# Shaping a nanobody against glutamyl-tRNA amidotransferase

Target, a gammaproteobacterial glutamyl-tRNA amidotransferase (possibly a single domain): MTSSFKLDEDFEYFLEKFSTPFEQVPCSTETINRYKGKLPSRLLEYWREYGFCGFHDGLFWIVNPEDFEDIVDEWLSPTDILDHDIYHVFARNAFGDLFLWGEETGQKYKLSTSKGWIIEREGDPRPEHNSRIEWFFGGQTIDLHDIDDEDDNPLFEQCVKNLGALKSDEMFGFVPSLIAGGETKLENIHKVNIFVHLSLLAQFGQIEVLDKNALRKKAFGL

Starting nanobody: QVKLEESGGGLVQAGGSLRLSCAASGSILKFLFMGWFRQAPGKEREFVADIWIEDGATYYADSVKGRFTIYRDNYKNTVYLQMNSLKPEDTAVYYCNALDNQSLRAYWGQGTQVTVSS

Predicted starting complex, target first:
């Protein structure tokens, strides 16, 4: 696949860090038209050039939001979050973090599904959406998406060595789940179907919405 | 095992300036935010400022807004607090802290003393 369109400096920097994509699925005109006016036009440009794809053995994925509509509903319906905007998953990582885009509010929520957390941010007014999505990709690093075990050893590379690179419908999930008291250990990590696993985790009923004040209270370590 | 080390504290006259540094022993990119709390003798620890690593957003306590500036250097894994127009009320031990992006585990430095004389 060859690009005839030069992308912004932040996305090019993302590609330098994450290398060439794999498991690319071209984005159809129908899908572009579905999200026009709802998601940042810059994100749609990324879809036109690269489609939906994985990076770095499956550590990070640009995803088709249609595939995650049921998961968003399952995770957010126990809260009042869906009363305020319409949210789309536009990216995910190997360990099940889901990056949401609110049609009006931009990047207001992130799902840390392995922990059962919905992390709330300030959000972004619509005129800022293109610059914000650019900054999102430019700021991504391998370290941001990896998880350390209890001894501060990074787990992703070891997971790939043991279980192989991820496919587009796969993630590295903890069994037993961290929500249910499982430990962050390599031997507890399995390659699982992402949609099945995230739907199961939503059913534990221990989903916690963490706003910035709650996150600061966690920083007290009390 | 990330460790946070503060430096830059000291004695300064009212109206003066100091810059505090907090160096992490590992990558700060694993943190949701890094920031500063302070504790004056006989008082509770209070929030001063933080910077959110993903987007660089900064937040300040009302008592320091306009006088203090927090910023980061991702290459050096260091966060800075520029403190201008210092007042005796700013006298405190200043603690660097960070919150892990994944575990929400808090990390604290040992603190650095700032003393503002009238």
């Amino acid at each position: 696949m060859t690009s005839s369109f030069k992308l912004d400096e932040d996305f090019e920097y993302f590609l330098e860090k994450f290398s060439t994509p794999f498991e690319q699925v071209p984005c159809s005109t129908e899908t572009i038209n579905r999200y026009k006016g709802k998601l940042p036009s810059r994100l749609l440009e990324y879809w036109r050039e690269y489609g939906f794809c994985g990076f770095h053995d499956g550590l990070f994925w640009i995803v088709n939001p249609e595939d995650f509509e049921d998961i968003v509903d399952e995770w957010l319906s126990p809260t009042d979050i869906l009363d305020h905007d319409i949210y789309h998953v536009f990216a995910r990582n190997a360990f099940g973090d889901l990056f949401l885009w609110g049609e009006e509010t931009g990047q207001k929520y992130k799902l840390s599904t392995s922990k059962g957390w919905i992390i709330e941010r300030e959000g972004d007014p619509r005129p800022e959406h293109n610059s914000r999505i650019e900054w999102f990709f430019g700021g991504q690093t391998i370290d941001l998406h990896d998880i350390d075990d209890e001894d501060d050893n990074p787990l992703f590379e070891q997971c790939v060595k043991n279980l192989g690179a991820l496919k587009s419908d796969e993630m590295f999930g903890f069994v037993p789940s961290l929500i249910a008291g499982g430990e962050t250990k390599l031997e507890n990590i399995h390659k699982v179907n992402i949609f099945v696993h995230l739907s199961l985790l939503a059913q534990f009923g221990q989903i916690e919405v963490l706003d910035k004040n709650a996150l600061r209270k966690k920083a007290f370590g009390l | 095992q990330v460790k946070l080390e503060e430096s830059g504290g000291g004695l300064v006259q009212a109206g003066g300036s100091l810059r505090l540094s907090c160096a992490a022993s590992g990558s700060i990119l694993k943190f949701l935010f890094m920031g500063w709390f302070r504790q004056a003798p006989g008082k509770e620890r209070e929030f001063v400022a933080d910077i959110w690593i993903e987007d660089g957003a900064t937040y300040y306590a009302d008592s320091v807004k306009g006088r203090f500036t927090i910023y980061r250097d991702n290459y050096k894994n260091t966060v800075y607090l520029q403190m201008n127009s210092l007042k005796p009320e700013d006298t405190a031990v200043y603690y660097c802290n960070a919150l892990d992006n994944q575990s929400l585990r808090a990390y604290w430095g040992q603190g650095t003393q700032v003393t503002v004389s009238s």

The target site combines a helical stretch from Lys212 to Phe220, a patch around Lys115, Trp117 and Arg121, and an acidic run from Asp143 to Asp152. The starting binder mainly covers the helix, using its three binding loops (CDR1, CDR2 and CDR3) and two framework aromatics. Numbering is sequential along each chain and follows no antibody scheme.

All structures and binding effects here are computed predictions, not experimental measurements. Each candidate is built on and compared with the best design so far, called the reference.

## Candidate 1

Q: What does K30R+Y59R+L104W, one substitution per loop, do?

A: It is predicted to bind more weakly. Binder Tyr59 hydrogen-bonds to target Lys212, whereas Arg59 lies against target Arg216, where like charges may repel. Binder Trp104 loses the leucine's contact with target Lys218, and binder Arg30 meets target Leu144. The whole nanobody also shifts, and no single cause is isolated.

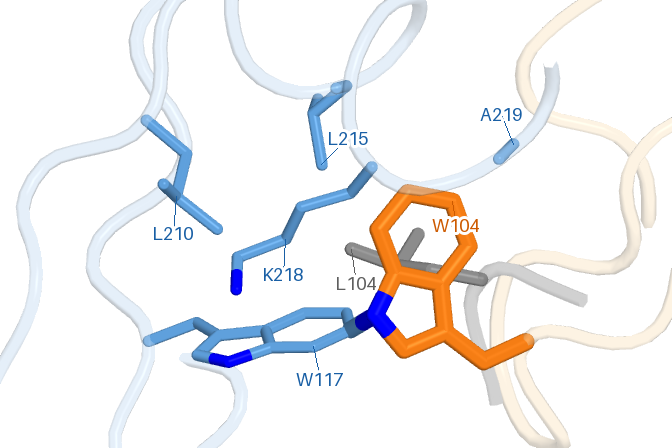
L104W, with the old side chain gray, the new one orange, and target residues including Trp117, Leu215 and Lys218 blue. Here and below, any dashes link polar atoms that lie close in one sampled model; the description keeps to bonds found in a majority of the models.

## Candidate 2

Q: How does A57S in CDR2 fare?

A: Predicted affinity is about the same, and the reference stays. The alanine has no stable contact, while the serine hydrogen-bonds to target Lys212. Binder Tyr59 loses its bond to that lysine, so one bond may simply replace another.

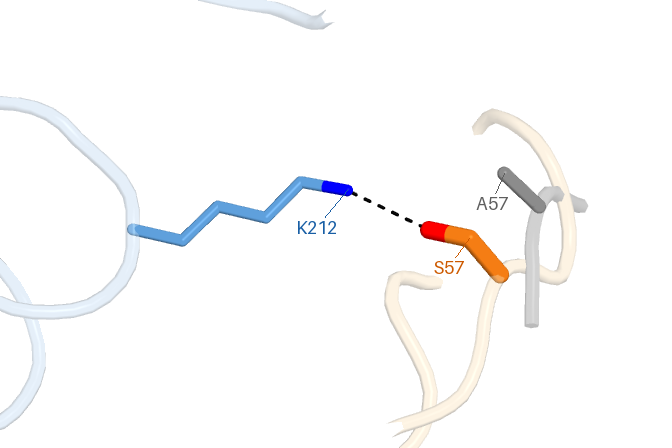
A57S beside target Lys212.

## Candidate 3

Q: What follows from L99F in CDR3?

A: It comes out about level in the prediction and is not kept. The leucine touches target Leu215, Lys218 and Ala219; the ring retains only Ala219. Gains elsewhere, such as binder Phe33 against target Phe220, may compensate.

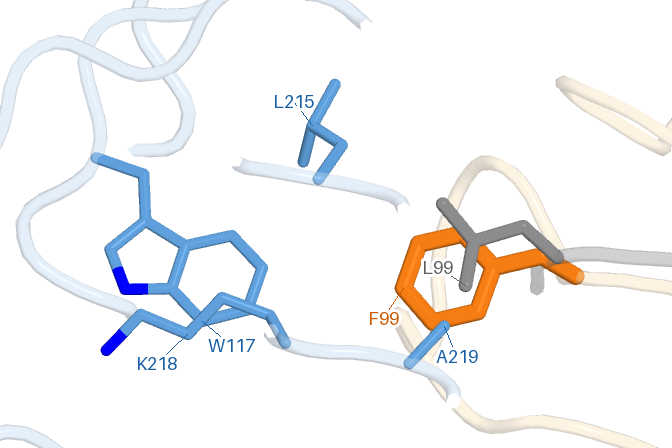
L99F with target Trp117, Leu215, Lys218 and Ala219.

## Candidate 4

Q: What is the effect of L104I+A106Q in CDR3?

A: Predicted affinity falls. Binder Gln106 adds a hydrogen bond to the backbone of target Ala219 and reaches Phe220, but binder Ile104 loses the leucine's contact with target Leu215. The nanobody also moves, which may offset the local gains.

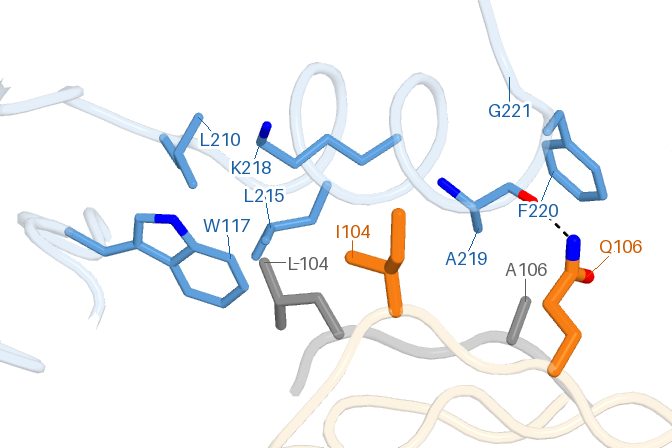
L104I+A106Q with target Trp117, Leu215, Ala219 and Phe220.

## Candidate 5

Q: How does F33Y+N97R+N101D, spanning CDR1 and CDR3, compare?

A: It comes out far behind in the prediction. In the reference, binder Phe33 rests on target Leu215, Arg216 and Ala219, while both asparagines only graze the target. The candidate cannot be placed reliably, so its contacts offer no explanation.

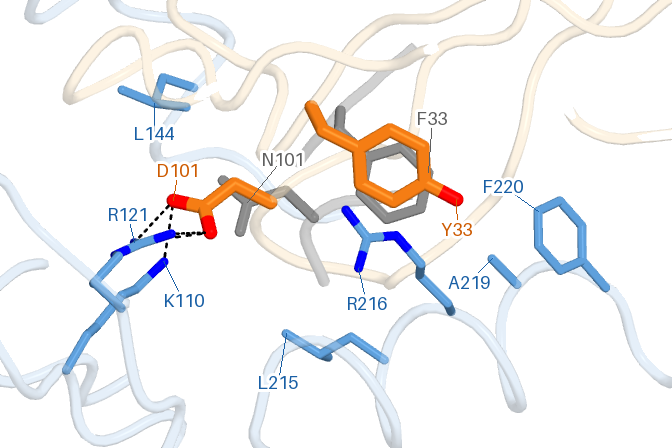
F33Y+N101D, with target residues including Lys110, Leu144, Leu215 and Arg216.

## Candidate 6

Q: What about L29A+K30V+N97L in the same two loops?

A: This set is predicted to diminish binding. The original side chains make only glancing contact, near target Leu144, Asp143, Asp148 and Ala219. The modelled complex is too uncertain to show what their replacements do.

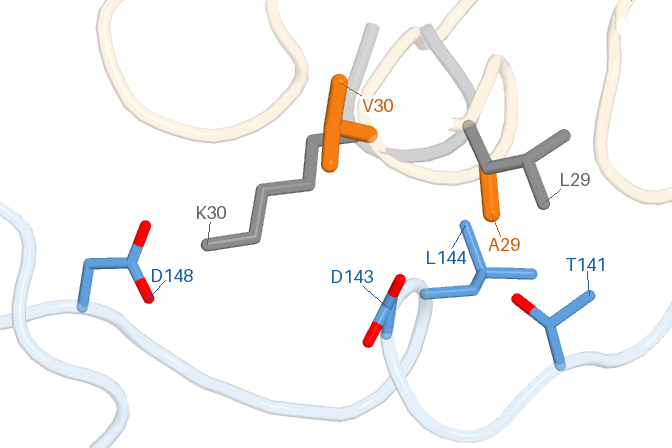
L29A+K30V with target Thr141, Asp143, Leu144 and Asp148.

## Candidate 7

Q: What happens with S103D in CDR3?

A: Predicted affinity is essentially unchanged, so the starting design remains the reference. Serine and aspartate both merely brush target Trp117, which may explain why the added charge matters little.

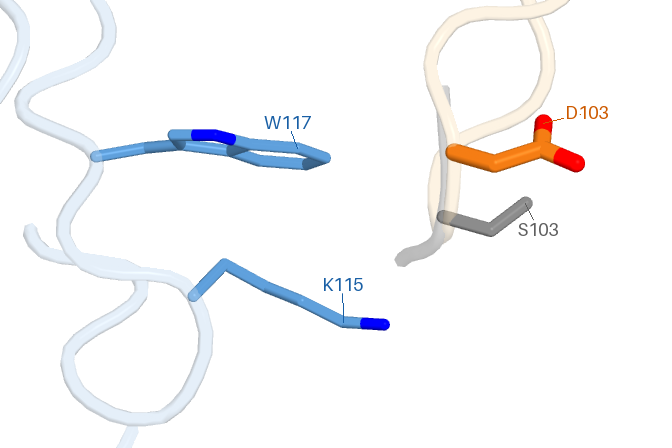
S103D near target Lys115 and Trp117.

## Candidate 8

Q: What does lengthening a CDR2 acid through D55E do?

A: Predicted affinity rises, and this becomes the reference. Binder Asp55 has no regular partner, whereas Glu55 forms a salt bridge with target Arg121 and rests against Glu122. The extra methylene plausibly supplies the reach in this setting. Binder Asn97 also gains a hydrogen bond to the backbone of target Ala219.

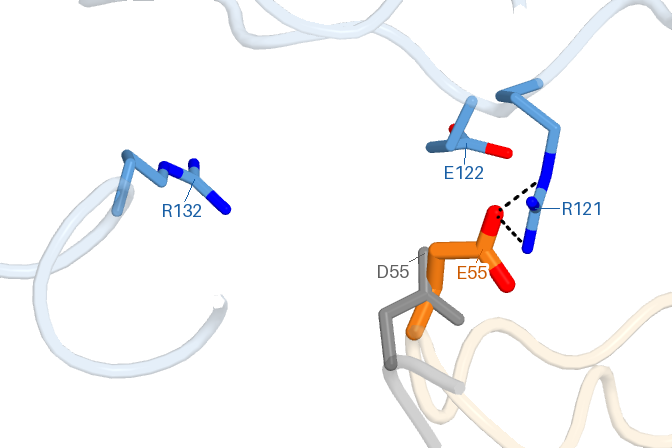
D55E with target Arg121, Glu122 and Arg132.

## Candidate 9

Q: How does L32R+Y59I, in CDR1 and CDR2, perform?

A: Its predicted affinity is lower. Binder Leu32 nestles against target Arg121 and Leu215; arginine gives up that packing and brings a positive charge near Arg121. Binder Ile59 still touches target Lys212 but lacks the hydroxyl that bonds to target Glu122. Either change could be costly.

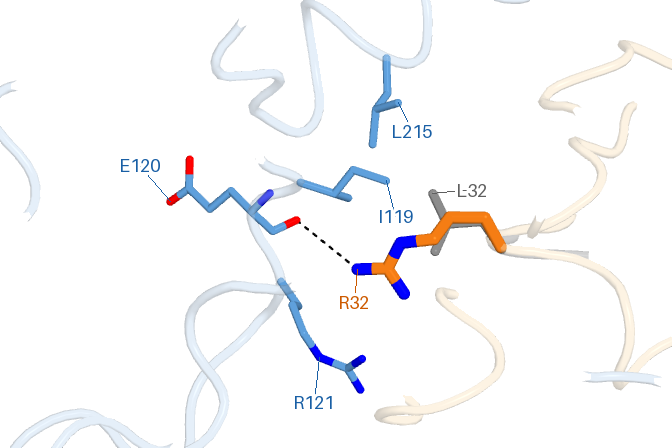
L32R with target Ile119, Arg121 and Leu215.

## Candidate 10

Q: What comes of L99Y+R105K+A106L in CDR3?

A: It is predicted to bind far more tightly and takes over as the reference. Binder Lys105 keeps the arginine's salt bridge to target Asp152 and adds hydrogen bonds to the backbone of Asp149 and Glu150. Binder Leu106 meets target Phe220, where alanine touches Ala219. Binder Tyr99 retains only target Ala219 of the leucine's three partners.

An amine suits the acidic loop and a leucine suits an aromatic surface, but the credit cannot be divided. Binder Glu55 also gains a salt bridge to target Lys212.

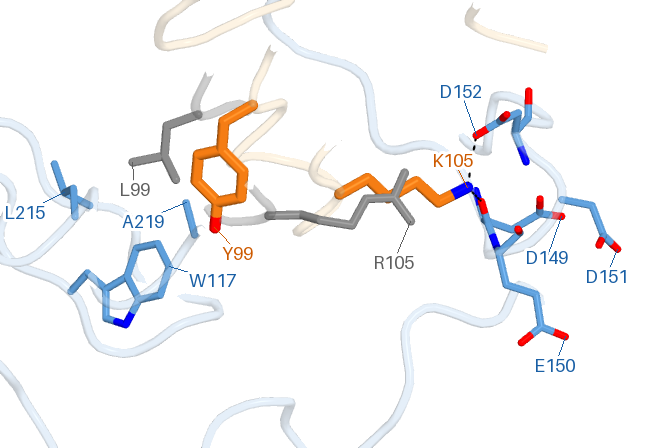
L99Y+R105K, with target residues including Asp149, Glu150, Asp152 and Ala219.

## Candidate 11

Q: What does K30R in CDR1 do alone?

A: It comes out behind in the prediction. Binder Lys30 now lies against target Asp143 and pairs with Asp148; arginine preserves only the salt bridge. Binder Glu55 also loses its bridge to target Lys212. Shape appears to matter alongside charge.

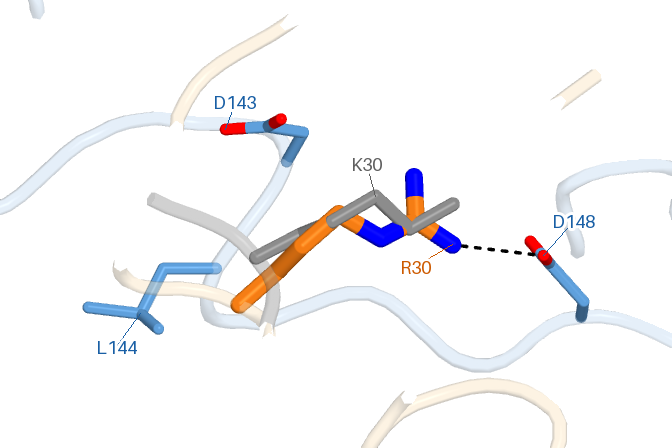
K30R with target Asp143, Leu144 and Asp148.

## Candidate 12

Q: How does Y59I+N97S+L106F, across CDR2 and CDR3, turn out?

A: Weaker binding is predicted. Binder position 59 trades target Lys212 for Arg216. Binder Phe106 covers target Ala219 as well as Phe220, but binder positions 97 and 108 both lose contact with Phe220, suggesting disturbed packing around that ring.

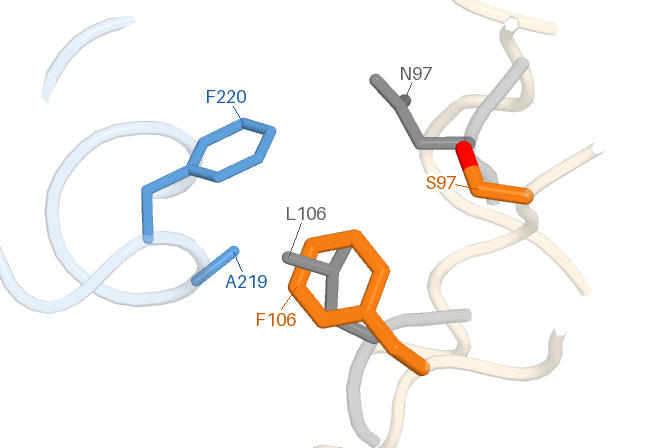
N97S+L106F beside target Ala219 and Phe220.

## Candidate 13

Q: What results from E55D+N101S, in CDR2 and CDR3?

A: The pair is predicted to boost binding and is carried forward. Binder Asp55 keeps the salt bridge to target Lys212 while giving up Arg121 and Glu122. Binder Ser101, like the asparagine, only skims the target, but neighbouring Gln102 gains a hydrogen bond to target Lys115.

This reverses the substitution from candidate 8. With target Lys212 now available, the shorter acid may suffice and avoid repulsion from Glu122, or the gain may come from N101S.

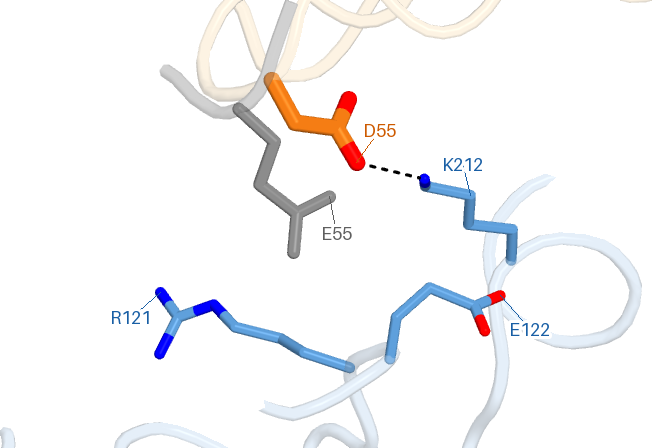
E55D with target Arg121, Glu122 and Lys212.

## Candidate 14

Q: What does L106F in CDR3 do by itself?

A: Predicted affinity falls sharply. The phenylalanine adds target Ala219 to the leucine's Phe220 contact, yet binder Asn97 loses target Phe220, and binder Val2 loses its backbone bond to target Asp152. The bulkier ring may displace its neighbours, which would also fit candidate 12.

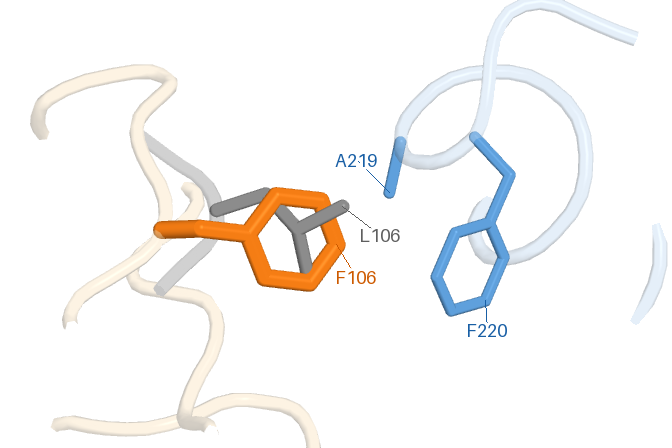
L106F with target Ala219 and Phe220.

## Candidate 15

Q: Where does Q102E+L104F in CDR3 land?

A: Far behind in the prediction. Binder Gln102 hydrogen-bonds to target Asp97 and Lys115. Glutamate loses those bonds and puts a negative charge near that aspartate, though it pairs with target Lys110. Binder Phe104 adds target Ser112 and Ile119 to the leucine's contacts. Repulsion and extra bulk are both possible causes.

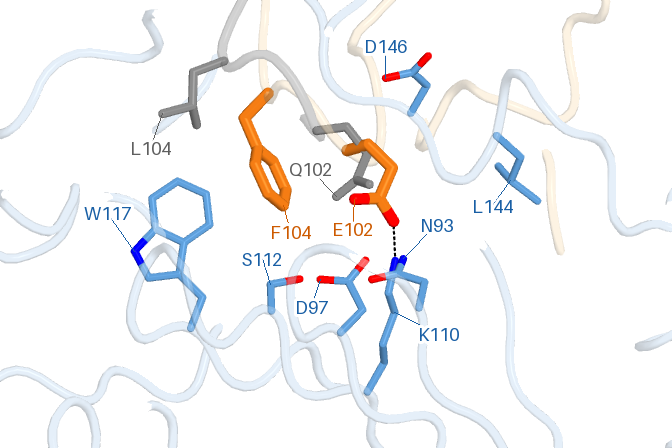
Q102E+L104F, with target residues including Asp97, Lys110, Ser112 and Trp117.

## The resulting design

Candidate 13 is the best overall: QVKLEESGGGLVQAGGSLRLSCAASGSILKFLFMGWFRQAPGKEREFVADIWIEDGATYYADSVKGRFTIYRDNYKNTVYLQMNSLKPEDTAVYYCNAYDSQSLKLYWGQGTQVTVSS

It carries L99Y+N101S+R105K+A106L, with position 55 back to aspartate. Its interface is modelled with confidence, and its predicted affinity is far higher than the starting design's.

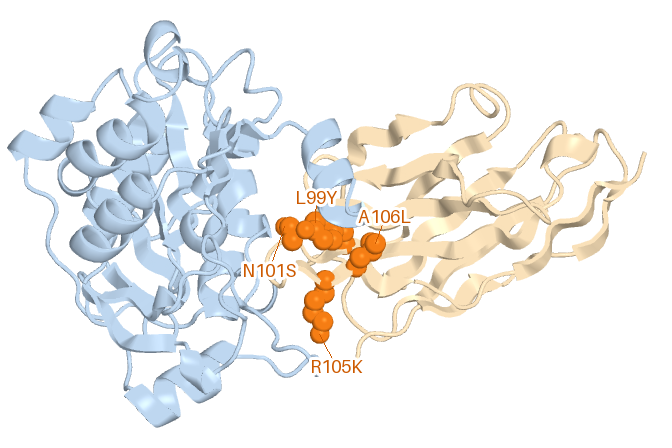
The final complex, with the target pale blue, the binder pale orange, and side chains that differ from the start as orange spheres.

## What this target wants

The predictions favor a hydrophobic cover over the target helix. Binder Leu32, Phe33, Trp52 and Tyr99 lie along it, while binder Phe37, Asn97, Leu106 and Trp108 gather around target Phe220. At binder position 106, leucine is strongly preferred to phenylalanine.

Around this core, they favor matched polar groups. Binder acids at 50, 54 and 55 pair with target Arg216, Arg121 and Lys212, and binder Tyr59 also bonds to that lysine. Binder lysines at 30 and 105 engage the acidic run. Near target Lys115, the favored binder has neutral Gln102 for hydrogen bonding and Leu104 for packing against target Trp117.

The predictions argue against arginine at binder position 30. Less directly, since these changes come in combinations, they disfavor positive charge at 32 or 59, negative charge at 102, and replacing Tyr59 or Leu104. A larger side chain is best judged by what its neighbours lose as well as by what it gains.